Designing a nanobody against archaeal V-ATPase subunit E

Target, V-ATPase subunit E from Archaea: MSLDEVKRKIIDLANEKACEIREEAAGHSSESERKYDDNIKKMLDSGRRRYIEGAKLQKERRMGVARVEARNRHLNAKQEIINEVIDEALSRILALSDEEYLGIMERLFAAANLPECECEVQISQADAKRITVEFLKSVEKQFSKDGKKVIFTLSKTQREDIRGGFVVKVGQIEMDCSLGTLIRMRRGELEREAAQILFGGQDAA

Starting nanobody, numbered sequentially along the chain: QVQLQESGGGLVQAGGSLRLSCAVSGITFGKFNMYWYRQAPGKQRELVAIITSRGRTLYADSAKGRFTISRDNTKNTVYLQMDNLKPEDTAVYYCNAGTVYYNYWGQGTQVTVSS

Predicted starting complex, target first:
């Protein structure tokens, strides 16, 4: 056997060993790459699902806020219209003839639960020509017929904080019998009635 | 239906004390001013005390320093504490509730002060 044949056999065994090492390393690398790829796909799918769920939740929150804001704007617009109707009603009462206005005042005095004592009556400047000492005496007389002992004095202090009706003072106590207070006490009823007329009643506050 | 029911009246010796109560139903009590009136036999009804919905008080001259009006909005009740009672305090005591629109009376409770 020649030296060349021995060299060839050594080279063949070395190449065969190198192929086995490459095949073994390639097989082991291929399985690791597969596991790595599967783990990455799972992580990406999980990340995608979390992102989509987060985006859906954020959208639902923003839509909820927008619905509340739209409802609030709608309610505010209705309240402004109702306030305008109520203010117009007050302005019309104040613009009545003196006879008609004093008729309303007589009813307001009669409805008010005034204490049976000396009452100081305070009015607006605009009413100073209409609600006079003579008018108050006529109300006292009517109370006396009903068995109520009320004595009125007309205050020299005029009120700038009322537009119509009156305020009664008894010592340190103020009894607000102004038309503004009357309307505010009836506001819920007036708002429902106005909303019924203006909006058909479905959106009454 | 609105009801005002007075209680706590009765017979007491001069110098004694009584506490009247008025239980109120059928209204939003916290919005009402409350009043005590009294009427002695053969006399006109007179105001004794006021307590407003905000808790401010006013007393007739005959009641100042001896009588105390108070209210408990959780019990819908107004009280009149009467101390150092005199024979001239003998009367029927009436509870009254009112606002701009409403005026309600109780049936009254008798207070008799013996000498």
């Amino acid at each position: 056997m020649s030296l060349d044949e021995v060299k060839r056999k050594i080279i063949d065994l070395a190449n065969e060993k190198a192929c086995e090492i490459r095949e073994e390393a390639a097989g082991h690398s291929s399985e690791s790459e597969r596991k790595y790829d599967d783990n990455i796909k799972k992580m990406l799918d999980s990340g995608r699902r979390r992102y989509i769920e987060g985006a859906k939740l954020q959208k639902e929150r923003r839509m909820g806020v927008a619905r509340v804001e739209a409802r609030n704007r709608h309610l505010n617009a209705k309240q402004e219209i109702i306030n305008e109707v109520i203010d117009e009603a007050l302005s019309r009462i104040l613009a009545l003839s003196d006879e008609e206005y004093l008729g309303i005042m007589e009813r307001l005095f009669a409805a008010a639960n005034l204490p049976e004592c000396e009452c100081e009556v305070q009015i607006s400047q605009a009413d100073a020509k209409r609600i006079t000492v003579e008018f108050l005496k006529s109300v006292e007389k009517q109370f006396s017929k009903d068995g109520k002992k009320v004595i009125f004095t007309l205050s020299k202090t005029q009120r700038e904080d009322i537009r119509g009706g009156f305020v009664v003072k008894v010592g340190q106590i103020e009894m607000d019998c102004s038309l503004g207070t009357l309307i505010r006490m009836r506001r819920g009823e007036l708002e429902r009635e106005a909303a019924q007329i203006l909006f058909g009643g479905q959106d009454a506050a | 239906q609105v009801q005002l029911q007075e209680s706590g009246g009765g017979l007491v010796q001069a110098g004694g004390s009584l506490r009247l109560s008025c239980a109120v139903s059928g209204i939003t009590f916290g919005k009402f001013n409350m009043y005590w009136y009294r009427q002695a036999p053969g006399k006109q009804r007179e105001l004794v005390a006021i307590i407003t919905s905000r808790g401010r008080t006013l007393y007739a001259d005959s009641a100042k320093g001896r009588f105390t009006i108070s209210r408990d909005n959780t019990k819908n009740t107004v009280y009149l504490q009467m101390d150092n009672l005199k024979p001239e305090d003998t009367a029927v005591y009436y509870c009254n509730a009112g606002t701009v629109y409403y005026n309600y009376w109780g049936q009254g409770t008798q207070v008799t002060v013996s000498s």

Nothing here was measured in the laboratory: the structures and the binding effects alike are computational predictions.

Step 1. The first change was Tyr35 to Trp, in CDR1. In the starting design, Tyr35 lay against the target's Met175, on a strand. I'd call Tyr35 to Trp a clear loser for binding the target, as far as the predictions go; the drop was large, and the starting design remained the incumbent. The model could not settle on a placement for the variant, so Trp35 has no contacts to read. Tryptophan is bulkier than tyrosine, and the extra size may not have been accommodated here.

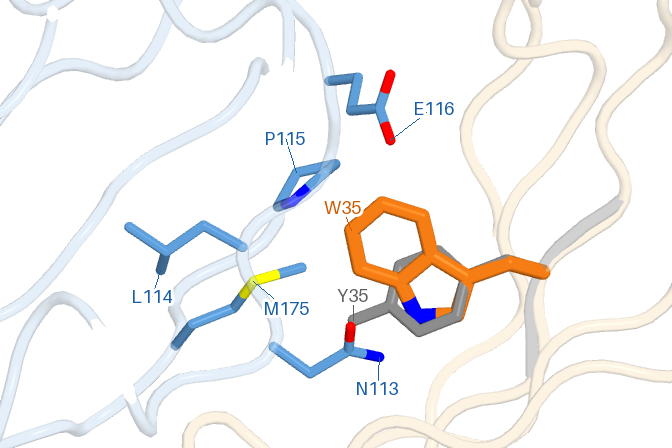
Tyr35 to Trp laid onto the earlier design's pose, with the old side chain gray, the new one orange and the target's Asn113, Leu114, Pro115, Glu116 and Met175 blue. Throughout, dashed lines are the polar contacts of just the one model drawn; only those that persist from model to model count as bonds in the text.

Step 2. Three changes were made together: Thr52 to Leu in CDR2, and Gly98 to Lys and Asn103 to Gln in CDR3. Thr52 had rested on the target's Ile173, Asn103 had packed against its Asn113, and Gly98 had only grazed that same asparagine. The likely effect of the trio is that binding gets much weaker, by prediction, and the incumbent stood. No reliable placement emerged, so the new side chains cannot be assigned partners. Lysine and glutamine are both larger than what they replaced, which may have crowded the loop around Asn113, but the three changes cannot be told apart.

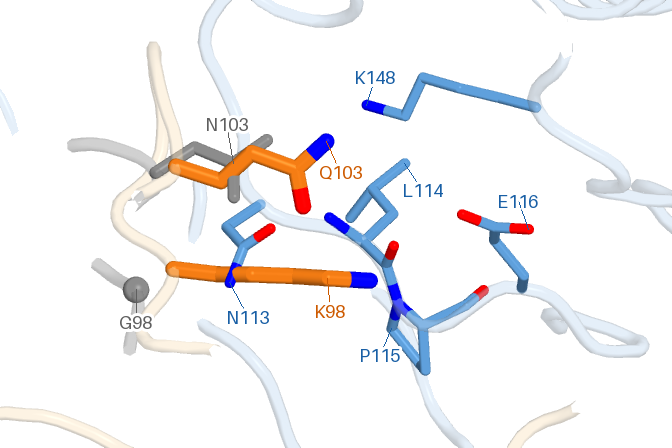
Gly98 to Lys and Asn103 to Gln laid onto the earlier design's pose, near the target's Asn113, Leu114, Pro115, Glu116 and Lys148.

Step 3. Leu58 to Met in CDR2 was combined with Thr99 to Ser and Tyr101 to His in CDR3. Leu58 had packed on the target's Val170 and Ile173, and Tyr101 on Leu182 and Met185 of a helix; Thr99 had made only slight contact with Asn113 and Met185. Together, these changes in the binder are expected to lower affinity for the target severely, so none was kept. The modelled complex was too uncertain to show what replaced the old contacts. Histidine is smaller and more polar than tyrosine, a plausible handicap beside Leu182 and Met185, though the blame cannot be pinned on one change.

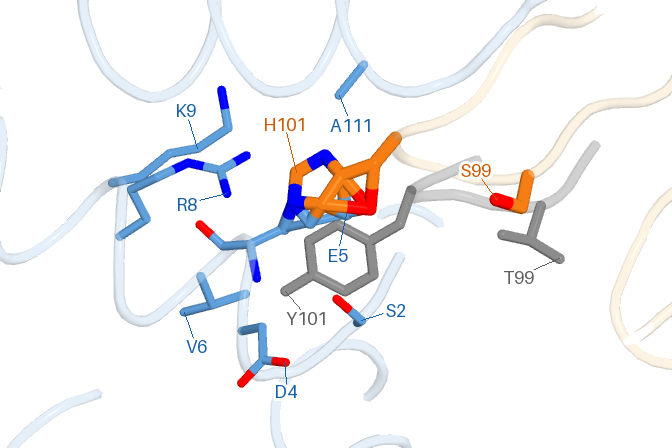
Thr99 to Ser and Tyr101 to His, drawn with the target's Ser2, Asp4, Glu5, Val6, Arg8, Lys9 and Ala111.

Step 4. The next set was Asn33 to Ile in CDR1, with Tyr101 to Phe and Asn103 to Ser in CDR3. Asn33 had barely met the target's Met175, Tyr101 had packed on Leu182 and Met185, and Asn103 on Asn113. Introduced into the binder, the three changes give a predicted affinity that is improved, and all three were carried forward in a new incumbent. Phe101 now reached Leu3, Leu108, Ala111, Ala112 and Cys177 as well as Leu182 and Met185. Ser103 kept its contact with Asn113 and added a hydrogen bond, while the unchanged Tyr102 gained one to Arg186. Ile33 had no steady partner. The wider nonpolar contact around Phe101 may have helped, but this step alone does not show which change mattered.

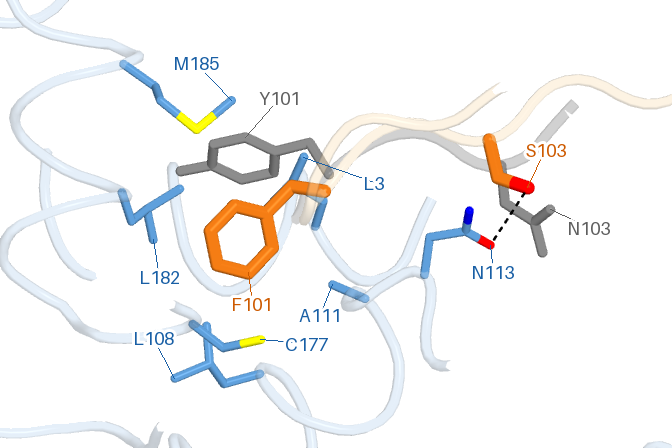
Tyr101 to Phe and Asn103 to Ser, with the target's Leu3, Leu108, Ala111, Asn113, Cys177, Leu182 and Met185.

Step 5. Ile50 to Gly was a single change in CDR2. Ile50 had packed on the target's Pro115 and Ile173, bridging a loop and a strand. In the Ile50 to Gly variant, the bond with the target is predicted to be weaker than in the incumbent, which was therefore retained. Gly50 kept only a faint touch on Ile173. Ile33 moved onto Ile173 and the backbone of Thr57 formed a hydrogen bond to Gln172, but Phe101 and Tyr102 both lost their contact with Met185. Glycine has no side chain to replace the nonpolar bulk of isoleucine, which probably explains the loss.

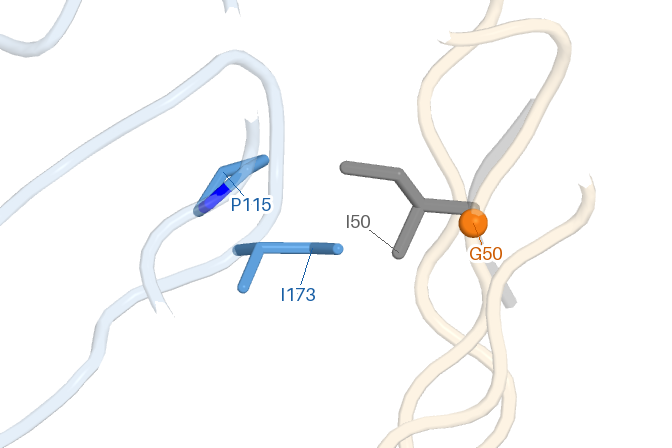
Ile50 to Gly, beside the target's Pro115 and Ile173.

Step 6. Val100 to Glu changed the middle of CDR3. Val100 had packed on the target's Asp176 and Cys177, while its backbone shared a hydrogen bond with the backbone of Asn113. I'd call Val100 to Glu a heavy predicted loser for binding the target, and valine stayed in the incumbent. The variant had no dependable modelled position. A likely reason is charge: glutamate would bring a negative group close to Asp176, which is also negative.

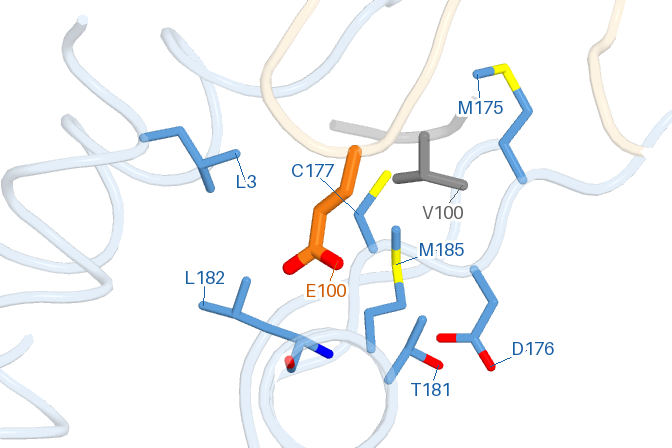
Val100 to Glu laid onto the earlier design's pose, with the target's Leu3, Met175, Asp176, Cys177, Thr181, Leu182 and Met185.

Step 7. Thr52 to Arg, Phe101 to Trp and Ser103 to Leu were tried together. Thr52 rested on the target's Ile173; Phe101 occupied the nonpolar patch running from Leu3 and Leu108 to Leu182 and Met185; Ser103 packed on Asn113 and hydrogen-bonded to it. The likely effect of this combination is that binding gets far weaker, according to the model, and the incumbent was unchanged. Its placement was not trustworthy enough to list new contacts. Leucine's side chain cannot replace the hydrogen bond made by Ser103, which may be part of the cost, but no single change can be held responsible.

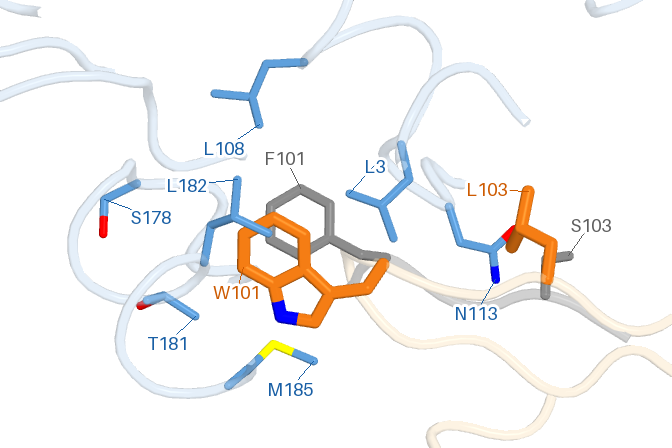
Phe101 to Trp and Ser103 to Leu laid onto the earlier design's pose, near the target's Leu3, Leu108, Asn113, Ser178, Thr181, Leu182 and Met185.

Step 8. Phe101 to Tyr restored the starting residue at this one position. Phe101 was packed among the target's Leu3, Leu108, Ala111, Ala112, Cys177, Leu182 and Met185. Phe101 to Tyr in the binder is expected to leave affinity for the target about intact, and phenylalanine was retained. Tyr101 kept all of those neighbors except Leu3 and gained a hydrogen bond to the backbone of Cys177. Both residues are large and aromatic, so either probably fills the patch well enough. The near tie also suggests that the gain in Step 4 did not rest mainly on Tyr101 to Phe.

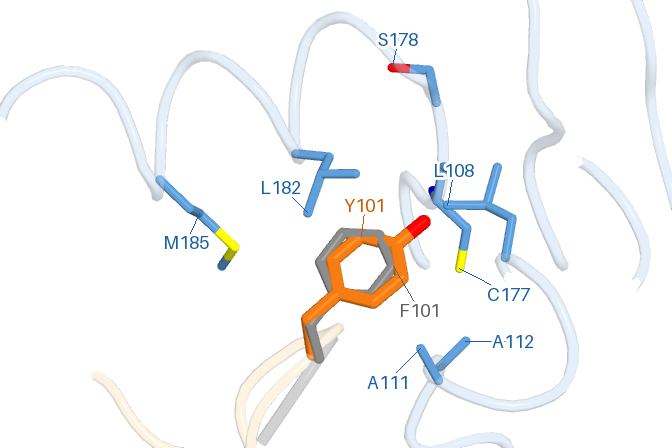
Phe101 to Tyr, with the target's Leu108, Ala111, Ala112, Cys177, Ser178, Leu182 and Met185.

Step 9. Leu58 to Val was made alone in CDR2. Leu58 packed on the target's strand residues Val170 and Ile173. Introduced into the binder, Leu58 to Val gives a predicted affinity that is essentially conserved, and the incumbent kept its leucine. Val58 lay against the same two residues. Valine is smaller but still nonpolar, which probably sufficed for this contact.

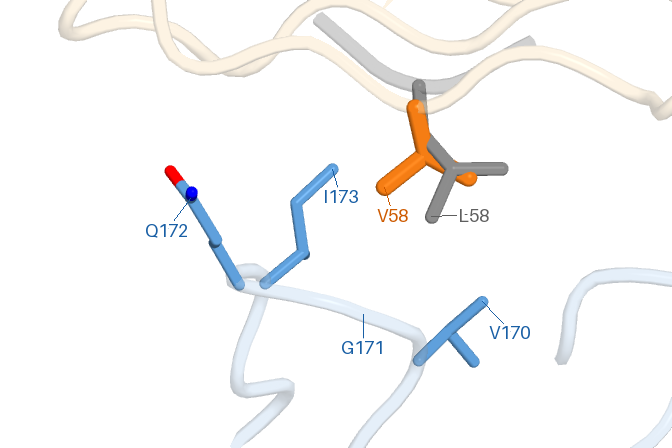
Leu58 to Val, alongside the target's Val170, Gly171, Gln172 and Ile173.

Step 10. Ile50 to Gln, Val100 to Gly and Tyr102 to Leu were combined. Ile50 packed on the target's Pro115 and Ile173, and Val100 on Asp176 and Cys177, with its backbone bonded to that of Asn113. Tyr102 packed on Met185 and hydrogen-bonded to Arg186. In this triple variant, the bond with the target is predicted to be far weaker than in the incumbent, which stayed in place. The modelled pose was too doubtful to reveal replacement contacts. Losing nonpolar side chains at 50 and 100 may have hurt, but their shares, and that of Tyr102, remain unknown.

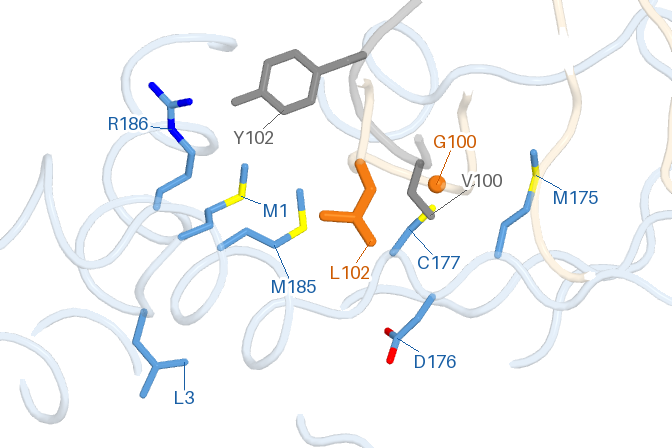
Val100 to Gly and Tyr102 to Leu, shown with the target's Met1, Leu3, Met175, Asp176, Cys177, Met185 and Arg186.

Step 11. This step joined Tyr35 to Pro, Phe101 to His and Ser103 to Arg. In the incumbent, Tyr35 packed on the target's Pro115, Phe101 filled the nonpolar patch, and Ser103 both touched and hydrogen-bonded to Asn113. I'd call the trio a strong predicted loser for binding the target, and none of it was adopted. Without a credible placement, the fate of each contact is unclear. Proline removes the aromatic ring at 35 and histidine is more polar than phenylalanine at 101; either could have contributed.

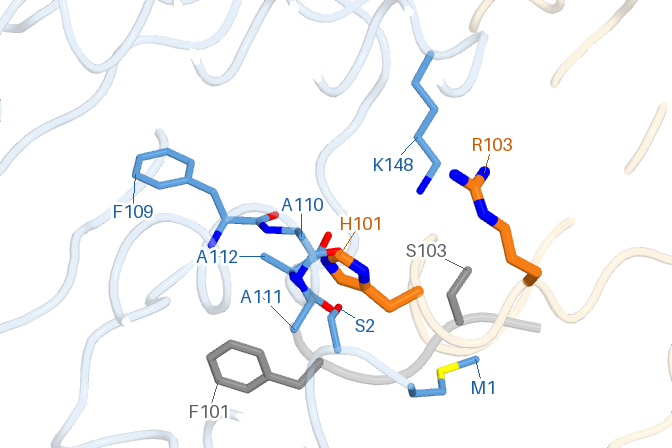
Phe101 to His and Ser103 to Arg laid onto the earlier design's pose, near the target's Met1, Ser2, Phe109, Ala110, Ala111, Ala112 and Lys148.

Step 12. Ile50 to Tyr, Val100 to Pro and Tyr102 to His were introduced together. Ile50 still packed on the target's Pro115 and Ile173, Val100 on Asp176 and Cys177 with its backbone bond to Asn113, and Tyr102 on Met185 with a hydrogen bond to Arg186. The likely effect of these changes is that binding gets much weaker, again by prediction, so the incumbent held. The model offered no firm arrangement to interpret. Tyrosine is larger and more polar than isoleucine and may have suited position 50 poorly, but the result belongs to the whole set.

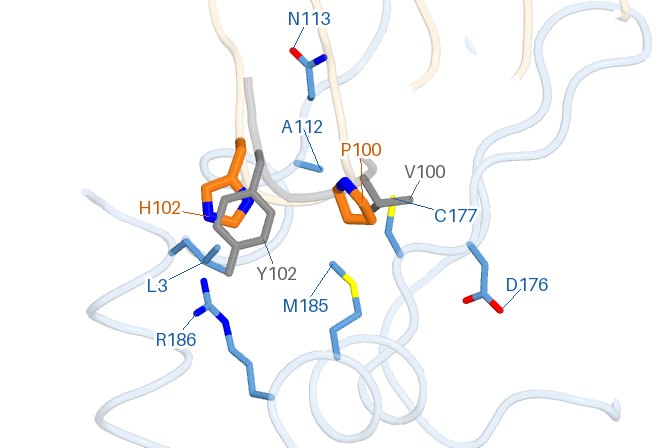
Val100 to Pro and Tyr102 to His laid onto the earlier design's pose, with the target's Leu3, Ala112, Asn113, Asp176, Cys177, Met185 and Arg186.

Step 13. Asn96 to Leu was a lone change at the start of CDR3. Asn96 made a hydrogen bond to the target's Asn113. Asn96 to Leu in the binder is expected to lower affinity for the target sharply, and asparagine was kept. The variant could not be placed with any assurance. Leucine's nonpolar side chain cannot make the lost hydrogen bond, a likely reason for the fall.

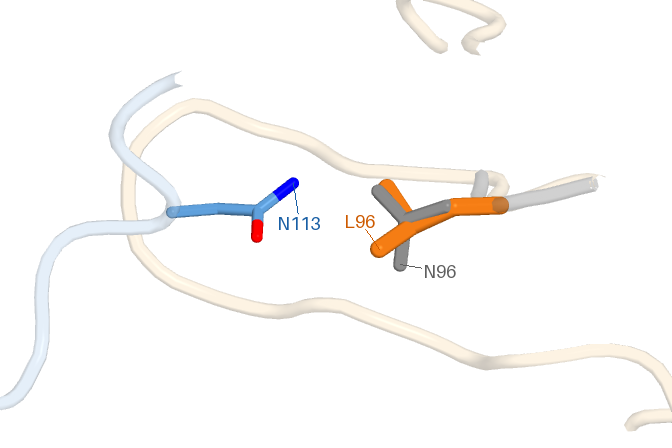
Asn96 to Leu laid onto the earlier design's pose, facing the target's Asn113.

Step 14. Ser103 to Asn returned this position to its starting residue. Ser103 packed on the target's Asn113 and hydrogen-bonded to it. Introduced into the binder, Ser103 to Asn gives a predicted affinity that is compromised, and serine stayed. Asn103 still packed on Asn113, but the hydrogen bond was gone. Asparagine is polar too, so the smaller size of serine may be what suits this spot. This single change supports Asn103 to Ser as a contributor to the gain in Step 4.

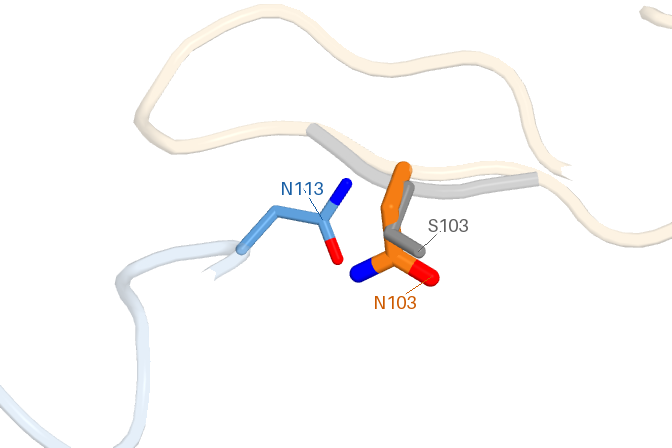
Ser103 to Asn, next to the target's Asn113.

Step 15. Tyr35 to Trp was tried again, now in the improved background. Tyr35 packed on the target's Pro115. In the Tyr35 to Trp variant, the bond with the target is predicted to be much weaker than in the incumbent, and tyrosine remained. This time the contacts could be read: Trp35 packed on Asn113, Leu114, Pro115 and Met175, Val100 touched Met175, and the backbone of Thr99 bonded to Asn113. However, Asn96 and Ser103 both lost their hydrogen bonds to Asn113. The larger ring probably gained its own contacts at the expense of this polar network.

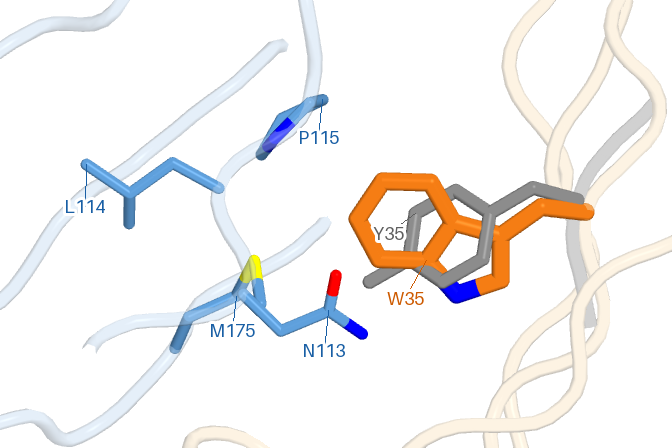
Tyr35 to Trp, among the target's Asn113, Leu114, Pro115 and Met175.

Step 16. Leu58 to Tyr revisited CDR2. Leu58 packed on the target's Val170 and Ile173. I'd call Leu58 to Tyr a winner for binding the target, on the computed evidence, and it was carried forward into a new incumbent. Tyr58 packed on Val170 and Gly171 instead, while Tyr102 lost its hydrogen bond to Arg186. The contact changes do not plainly account for the gain; the broader aromatic surface of tyrosine may have helped.

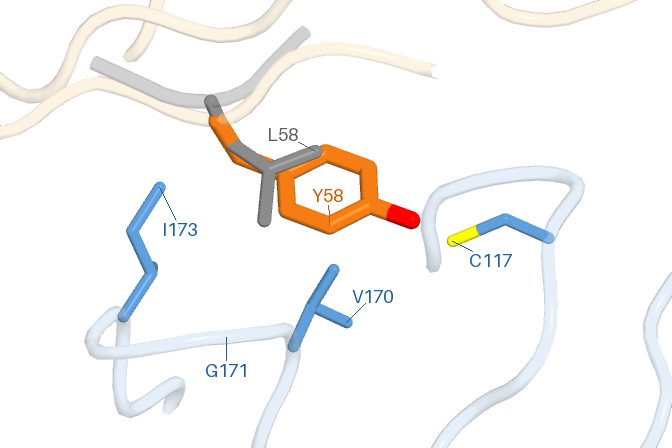
Leu58 to Tyr, with the target's Cys117, Val170, Gly171 and Ile173.

Step 17. Arg56 to Lys in CDR2 was joined by Asn96 to Gly and Phe101 to Lys in CDR3. Arg56 now barely met the target's Gln172 and Ile173, Asn96 hydrogen-bonded to Asn113, and Phe101 packed on Leu108, Ala111, Ala112, Leu182 and Met185. The likely effect of this set is that binding gets far weaker, by prediction, and all three changes were dropped. No stable modelled placement was available to explain the result directly. A charged lysine is a poor match for the nonpolar patch around position 101, though the loss of Asn96 may have mattered as well.

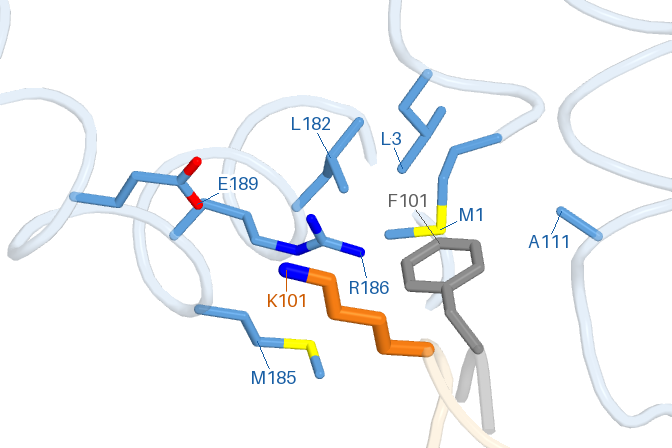
Phe101 to Lys laid onto the earlier design's pose, near the target's Met1, Leu3, Ala111, Leu182, Met185, Arg186 and Glu189.

The best design overall was the incumbent from Step 16, carrying Asn33 to Ile, Leu58 to Tyr, Tyr101 to Phe and Asn103 to Ser. It is predicted to bind far better than the starting nanobody.

Final nanobody: QVQLQESGGGLVQAGGSLRLSCAVSGITFGKFIMYWYRQAPGKQRELVAIITSRGRTYYADSAKGRFTISRDNTKNTVYLQMDNLKPEDTAVYYCNAGTVFYSYWGQGTQVTVSS

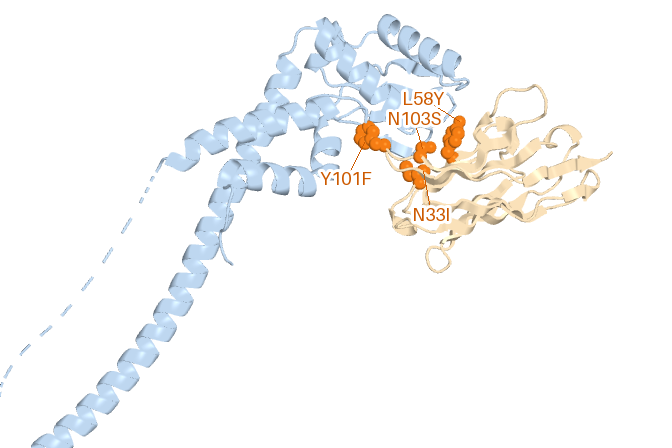
The whole final complex, with the target pale blue, the binder pale orange, and the side chains at 33, 58, 101 and 103 that differ from the start as orange spheres.

What this target wants from a binder

The predictions favor a binder that combines nonpolar packing with precise polar contacts to the target's Asn113. Binder position 101 needs a large aromatic side chain: Phe and Tyr were nearly equivalent against the patch formed by Leu108, Ala111, Ala112, Leu182 and Met185. His, Trp and Lys appeared there only in failing combinations, so their individual effects are unproven.

Around Asn113, the predictions favor Asn at 96 and a small, polar Ser at 103; Leu at 96 and Asn at 103 each lowered predicted binding on their own. Tyr suits 35, where Trp failed in two backgrounds. Val suits 100, where a negative charge near Asp176 is best avoided.

Across the target's strand, Ile at 50 supplies bulk that Gly could not. Position 58 tolerated Leu or Val and did best with Tyr. Thr52 also packs on Ile173, but it was never tested alone. Ile33 ended up against Met175, yet its own contribution was not isolated. In the framework, Arg45 forms a salt bridge with Glu116, Tyr37 also holds Glu116, and Leu47 packs on Cys117. These three were never varied, so keeping them is the cautious choice.